# A minibinder against a Reduviidae dual specificity phosphatase

The target, a dual specificity protein phosphatase from Reduviidae: MRRTQHIKKVLCDRLYTTGSQNEPDEVYPGIFIGDECSARDRTGLRNRNITHVVNAAAGRGFGMVNTNASYYADLNIKYLGIELSDLSVSDASRYFYNTSDFIDEALQNQGRVLVHCLMGISRSSTLVLAFLMLKRNMSAVEAVTAVRKHRNIHPNDGFITQLAALDIKIERARTNNLLRLENS

The starting binder: MSEEEILKEKAEYYATLAKIYKKKGDYEKALKYLQKAYRFARRLPGEALVKLYLKFQKIYDKIHKDAMK

Here is the predicted structure of the unmutated complex.
């Protein structure tokens, strides 16, 4: 609860940077967040040297973006589709590790990754925040603060709770490792 | 009229269209117009951006709820 409230506070802090003129926004070196339009802008993807796409809203239903790997094949863009509805009851956490591995592998090979959903606000931002926490050793608050320097994001309340839970899980794993070392 | 005022007016215009189509029950079209509103609002600097984003998030939530009935 305390972490969830802190994350929500940081998400509502005033932004003092100019708004983005160029969708998508590069929110971390080599990682972009964008909406459906930026995901379908083939010229824009090529001009930004995008090598990997994560579709956080893959599927045909309401609020989804119906693309697939074949849509990007002729651009030589690797694709990961995540079927995630933007509902507080949806379980985004089941995708945190798989998407983080996909993003990390891309960056290790000097790739550039677009992570998108329909609006580029909730689903895509949640997966990027999880990546920063898992692969770049940021707390949830640190990750939100870093991304908000570049893009005004707002994960839904359920996703915020899931990010807070991940934050606690990482901290507990760190603590448990210290206790094992002391007892060994 | 300044560029910022033009962007704000366009963002508000498309947000209004989104609400109109939501009332008509055309949730796909409502969502499409809200996407346009976000793209104009995104180009606004500072405080104007944050205020419109929060406003549009409330509209999105209402469209989503009504569509899932």
């Amino acid at each position: 609860m305390r972490r969830t409230q802190h994350i929500k506070k940081v998400l509502c802090d005033r932004l003092y940077t100019t708004g983005s003129q160029n969708e998508p926004d590069e929110v971390y070196p080599g990682i972009f967040i964008g909406d459906e339009c930026s995901a379908r802008d083939r010229t824009g993807l090529r001009n930004r040297n995008i090598t990997h796409v994560v579709n956080a809203a893959a599927g045909r239903g309401f609020g989804m973006v119906n693309t697939n790997a074949s849509y990007y094949a002729d651009l030589n863009i690797k694709y990961l589709g995540i079927e995630l509805s933007d509902l507080s009851v949806s379980d985004a956490s089941r995708y945190f590790y798989n998407t983080s591995d996909f993003i990390d592998e891309a960056l290790q090979n000097q790739g550039r990754v677009l992570v998108h959903c329909l609006m580029g606000i909730s689903r895509s931002s949640t997966l990027v925040l999880a990546f920063l926490m898992l692969k770049r050793n940021m707390s949830a608050v640190e990750a939100v603060t870093a991304v908000r320097k570049h893009r005004n994001i707002h994960p839904n309340d359920g996703f915020i709770t899931q990010l807070a839970a991940l934050d606690i899980k990482i901290e507990r794993a760190r603590t448990n490792n210290l206790l094992r070392l002391e007892n060994s | 009229m300044s560029e910022e005022e033009i962007l704000k007016e366009k963002a508000e215009y498309y947000a209004t269209l989104a609400k109109i189509y939501k009332k008509k029950g055309d949730y796909e079209k409502a969502l499409k117009y809200l996407q346009k509103a976000y793209r104009f609002a995104r180009r606004l600097p500072g405080e104007a951006l944050v205020k419109l984003y929060l406003k549009f998030q409330k509209i999105y939530d209402k469209i989503h709820k009504d569509a899932m009935k």

The site was made mostly of target loops, offering nonpolar F62, L87, L118, M119 and I121 alongside polar R14, E23, N152 and H154. The binder faced it mainly with helices 2 and 3. Every structure and binding effect described here was computed, and none was measured. Each round made replacements in the current lead, initially the starting binder.

## Helix 2 and the surface around target M119

Round 1 changed E to Y at position 28, R to A at 42 and Y to H at 60. E28 had grazed target F62, R42 had formed a salt bridge with target E23, and Y60 had rested on target D86 and M119. The design came out far behind in the prediction. No reliable pose emerged, leaving the cause unresolved.

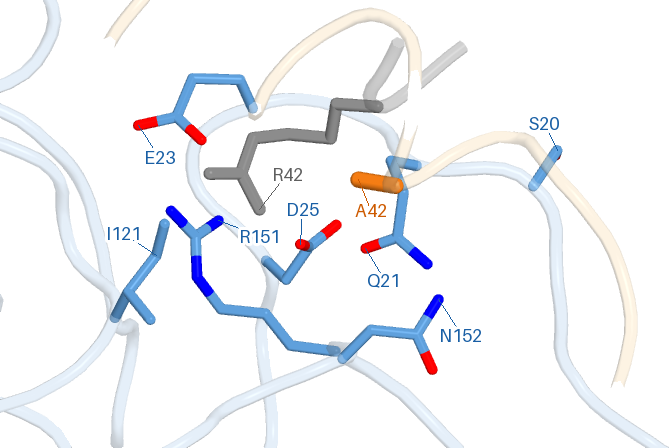
R to A at position 42 near target E23 and R151, with the old side chain gray, the new one orange and target residues blue. In every panel, a dashed line is a polar contact in that particular model; the discussion ignores those that don't recur across predictions.

Round 2 tried Q to H at position 35, R to Y at 39 and Y to H at 60. These residues had respectively hydrogen-bonded to target E36, paired with D35 and covered D86 and M119. The calculation disfavored the combination. Both polar links vanished and H60 no longer reached M119; any of these losses could have mattered.

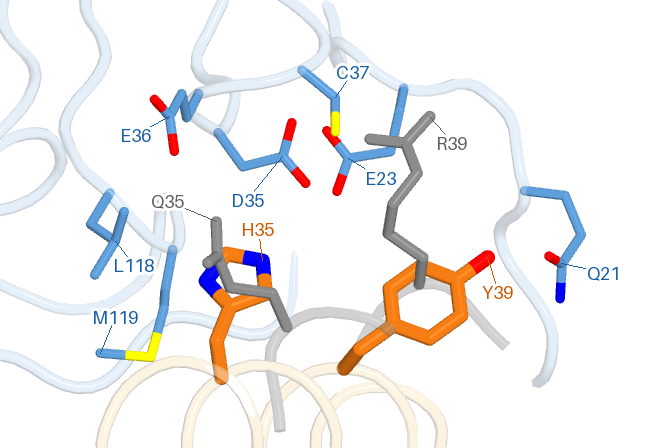
Q to H at position 35 and R to Y at 39, near target D35, E36 and M119.

Round 3 made one replacement, Y to F at position 38, whose ring lay against target M119 and I121. It fell behind in the prediction. F38 kept both partners, but the pose shifted and binder L31 and L34 left M119, suggesting that the hydroxyl influenced how the helix sat.

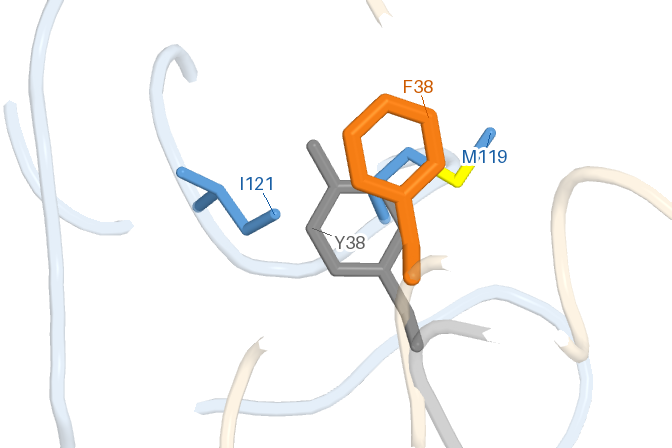
Y to F at position 38, beside target M119 and I121.

Round 4 combined L to F at position 34, Y to H at 38 and L to F at 44. L34 and Y38 had shared target M119, while L44 had no steady partner. This set was disfavored by the calculation. H38 retained its contacts, but F34 only brushed M119 and binder L31 and Y60 lost it, so poorer coverage of this methionine was a plausible cause.

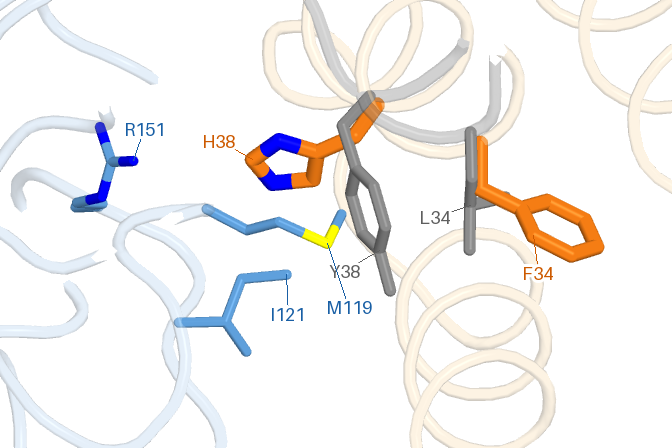
Y to H at position 38 and L to F at 34, near target M119 and I121.

Round 5 introduced L to Q at position 31, R to H at 42 and A to D at 67. L31 and A67 had both touched target F62, and R42 had paired with E23. The prediction put the design behind. In a different pose, H42 bonded to the backbone of target H154, while Q31 and D67 found no steady partners. Polar groups probably suited F62 poorly.

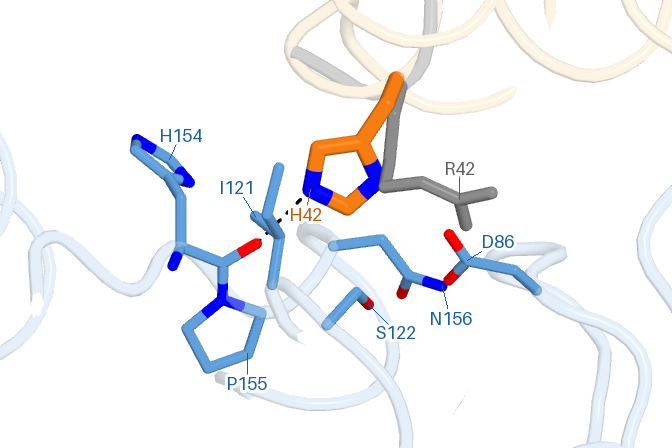
R to H at position 42 near target H154, with the old binder overlaid on the new pose.

## The face toward target N152 and H154

Round 6 changed L to F at position 49, a helix 3 residue that had leaned on target N152. It came out far ahead in the prediction and became the current lead. F49 reached both N152 and H154, and binder R42 gained packing against target I121 and N152. The broad ring likely filled this region better, outweighing some lost contact with F62 and M119.

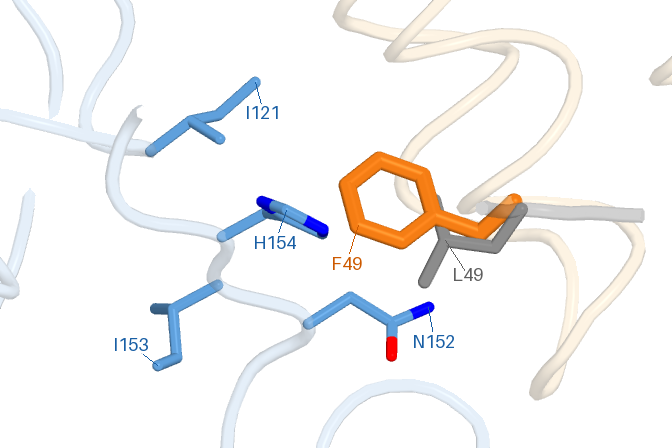
L to F at position 49 near target N152 and H154, with the old binder overlaid on the new pose.

Round 7 tested E to Y at position 4, R to F at 42 and H to Y at 64. E4 had paired with target R14, R42 with E23 and now D25, and H64 had lain on F62 and L87. The calculation strongly disfavored them. Y64 added a hydrogen bond to target S85, but this apparently could not offset the lost salt bridges and F49's separation from H154.

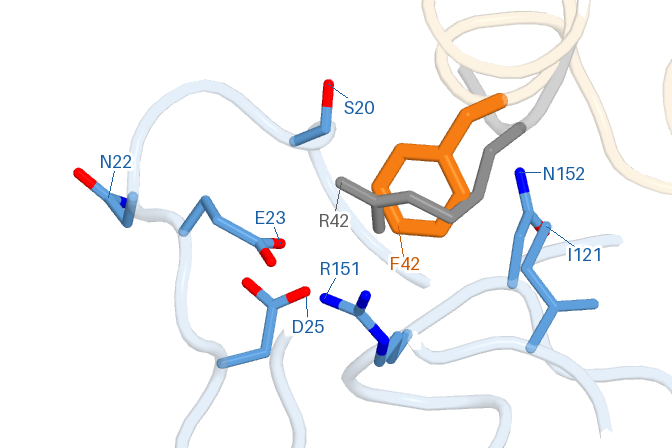
R to F at position 42, near target E23, D25 and R151.

Round 8 changed only L to N at position 31, which had nestled against target F62 and L118. The design dropped far behind in the prediction. N31 touched only F62, and its shorter, polar side chain was presumably a poor match for this greasy patch.

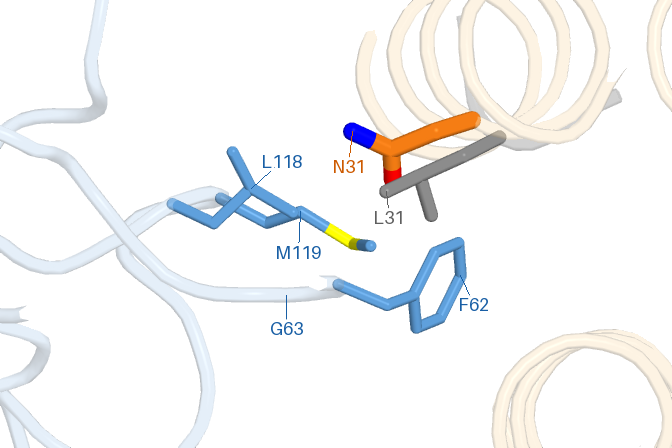
L to N at position 31, near target F62 and L118.

Round 9 brought R to Y at position 42, Y to I at 53 and Q to N at 57. R42 had bridged target E23 and D25, Y53 had packed against I121 and H154, and Q57 had hydrogen-bonded to D86. The calculation placed this far behind. Y42 bonded to target E23 and D35 but carried no charge, and I53 and N57 seemed too short to hold their partners.

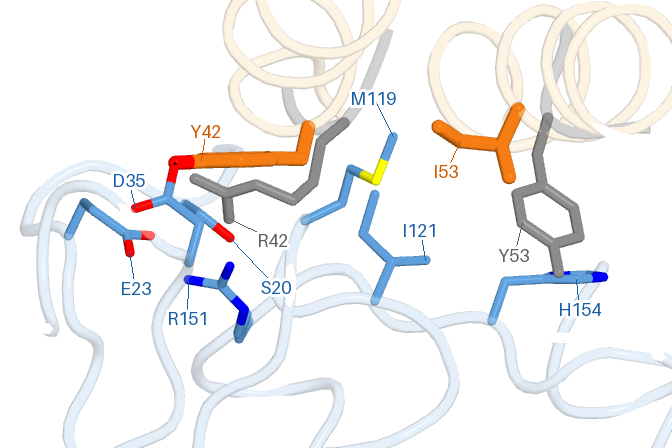
R to Y at position 42 and Y to I at 53, near target E23, I121 and H154.

Round 10 made Q to E at position 35, Y to V at 38 and Y to F at 53. Q35 had touched target L118 and M119, Y38 had covered M119 and I121, and Y53 had bonded to the H154 backbone. The prediction was about level, and the current lead stayed. All three kept their packing partners, which may explain why losing the hydrogen bond and placing E35 near acidic target E36 were tolerated.

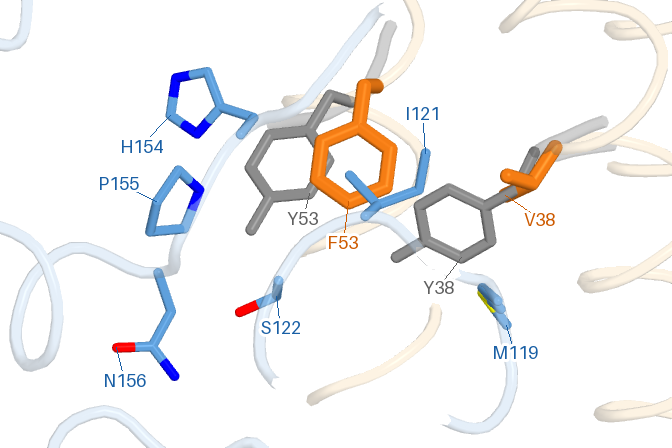
Y to F at position 53 and Y to V at 38, near target M119, I121 and H154.

## The binder's loop and its flanking helices

Round 11 joined Y to F at position 38, P to D at 45 and D to E at 61. Y38 had packed on target M119 and I121, P45 in the loop had touched R14, and D61 had skimmed L87. Favored by the calculation, this became the current lead. D45 bonded to the backbone of target L15 and E61 to that of S88, while binder E47, Y53 and Q57 gained backbone bonds too. This network probably helped, though no replacement could be credited alone, and F38 by itself had been disfavored in the starting binder.

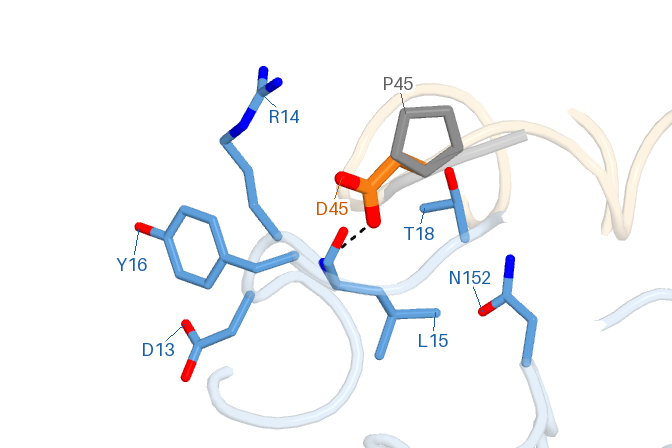
P to D at position 45, beside target R14 and L15.

Round 12 tried Q to K at position 35, R to L at 42 and F to K at 49. Their partners had included target M119, the E23 and D25 pair, and H154, respectively. The prediction scarcely changed, and the current lead was kept. The binder docked differently, with K35 on target F62, L42 on L118 and M119, and K49 paired with D35. These new contacts likely compensated for the old.

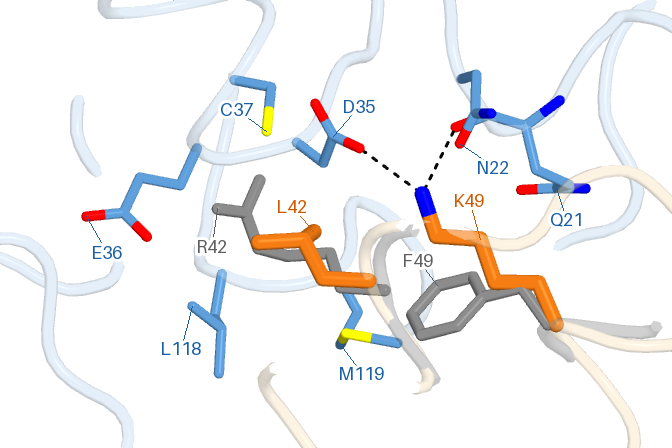
R to L at position 42 and F to K at 49 near target D35 and M119, with the old binder overlaid on the new pose.

Round 13 changed R to G at position 42, F to M at 49 and E to R at 61. R42 had held target E23 and D25, F49 had spanned N152 and H154, and E61 had bonded to S88. The design was heavily disfavored by the calculation. G42 kept only a backbone bond to N152, M49 missed H154 and R61 lost S88, evidently with nothing to compensate.

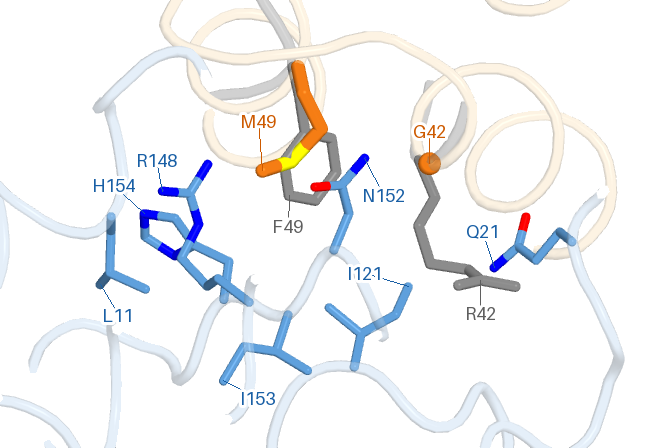
R to G at position 42 and F to M at 49, near target N152 and H154.

Round 14 used L to V at position 31, R to K at 43 and E to F at 47, which had contacted target F62 and L118, Q21, and C12, respectively. It came out behind in the prediction. V31 missed L118, echoing N31, while K43 and F47 only grazed the target. New polar links from helix 2 apparently did not make up the difference.

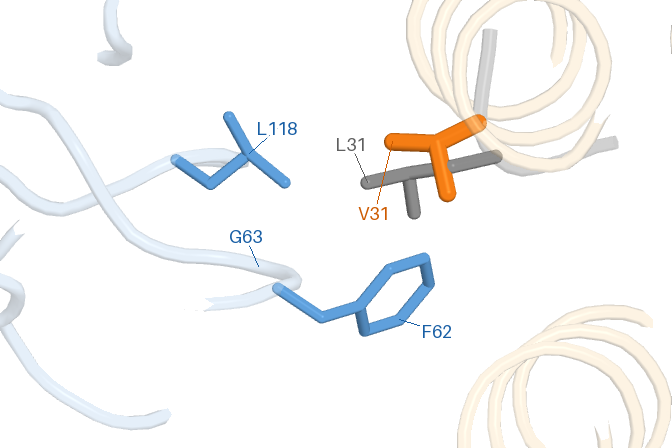
L to V at position 31, near target F62 and L118.

Round 15 combined R to A at position 43, F to I at 49 and E to Q at 61. R43 had rested on target Q21, F49 on N152 and H154, and E61 on L87. The prediction left it far behind. The pose shifted, I49 moved to target I121, and binder R42 lost D25. Removing the ring may have unsettled this region, though A43 and Q61 also lost contact with Q21 and S88.

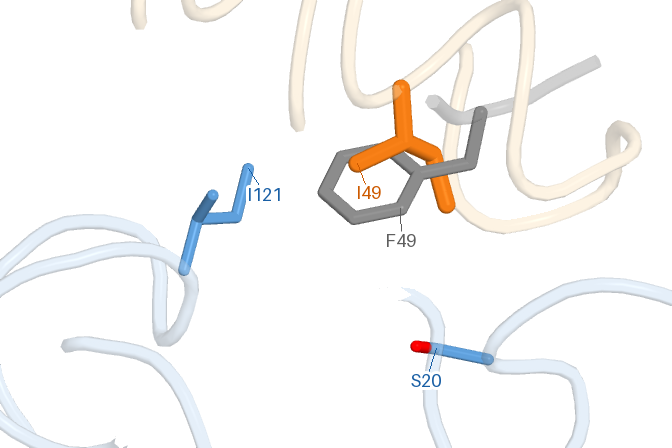
F to I at position 49 near target I121, with the old binder overlaid on the new pose.

Round 16 made a single replacement, E to A at position 61, where glutamate had touched target L87 and bonded to the S88 backbone. The calculation rated it about equal, and the current lead remained. A61 hardly reached L87, so glutamate's contacts seemed dispensable, pointing to other sources for the gain in round 11.

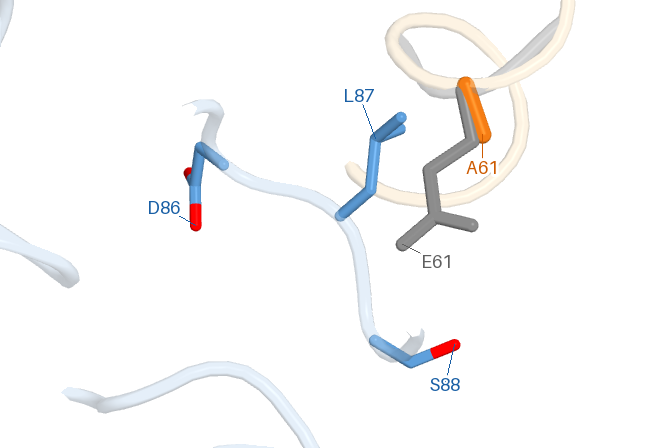
E to A at position 61, near target L87 and S88.

Round 17 changed F to Q at position 38, R to A at 43 and L to K at 44. F38 had covered target M119 and I121, R43 had touched Q21, and L44's backbone had bonded to N152. The calculation strongly disfavored the set. In a shifted pose, Q38 left I121 and bonded to target D35 and M119, K44 lost N152, and binder R42 lost its salt bridges. The new polar bonds probably came at the expense of the overall fit.

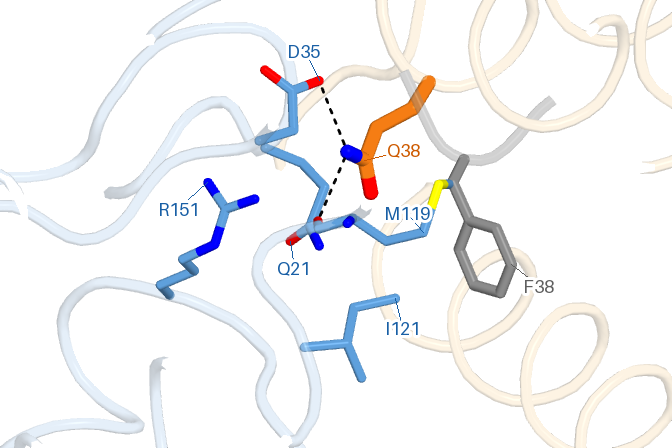
F to Q at position 38 near target D35 and M119, with the old binder overlaid on the new pose.

## The whole interface

The best design came from round 11, carrying F49 forward with F38, D45 and E61. It came out far ahead of the start in the prediction, with a confidently modelled interface.

Its sequence: MSEEEILKEKAEYYATLAKIYKKKGDYEKALKYLQKAFRFARRLDGEAFVKLYLKFQKIYEKIHKDAMK

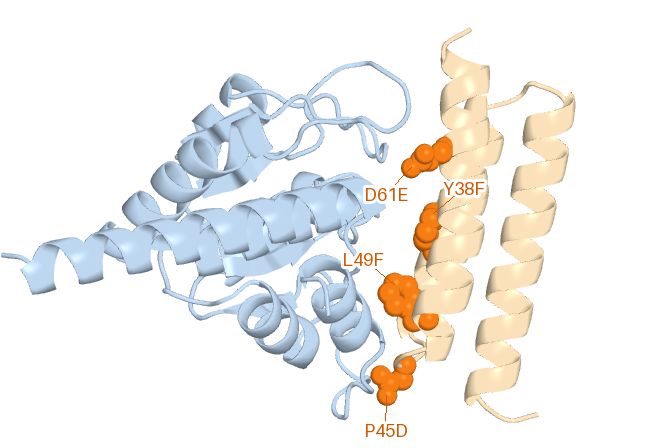
The final complex, with the target pale blue, the binder pale orange and side chains that differ from the start as orange spheres.

The predictions favored an aromatic ring at binder position 49 against target N152 and H154, and leucine at 31 spanning target F62 and L118. These had the clearest support from single replacements. In this pose they also favored arginine at 42, facing target E23 and D25, although it was never replaced alone.

Around that core, the favored design had nonpolar bulk at 38 over target M119 and I121, a ring at 53 beside H154, and aspartate at 45 bonding to the L15 backbone. Binder Y60, I63, H64 and A67 covered target F62, while position 61 tolerated alanine. The calculations argued against short or polar side chains at 31, and against giving up R42 or F49, whose loss broke even only when the binder found another pose.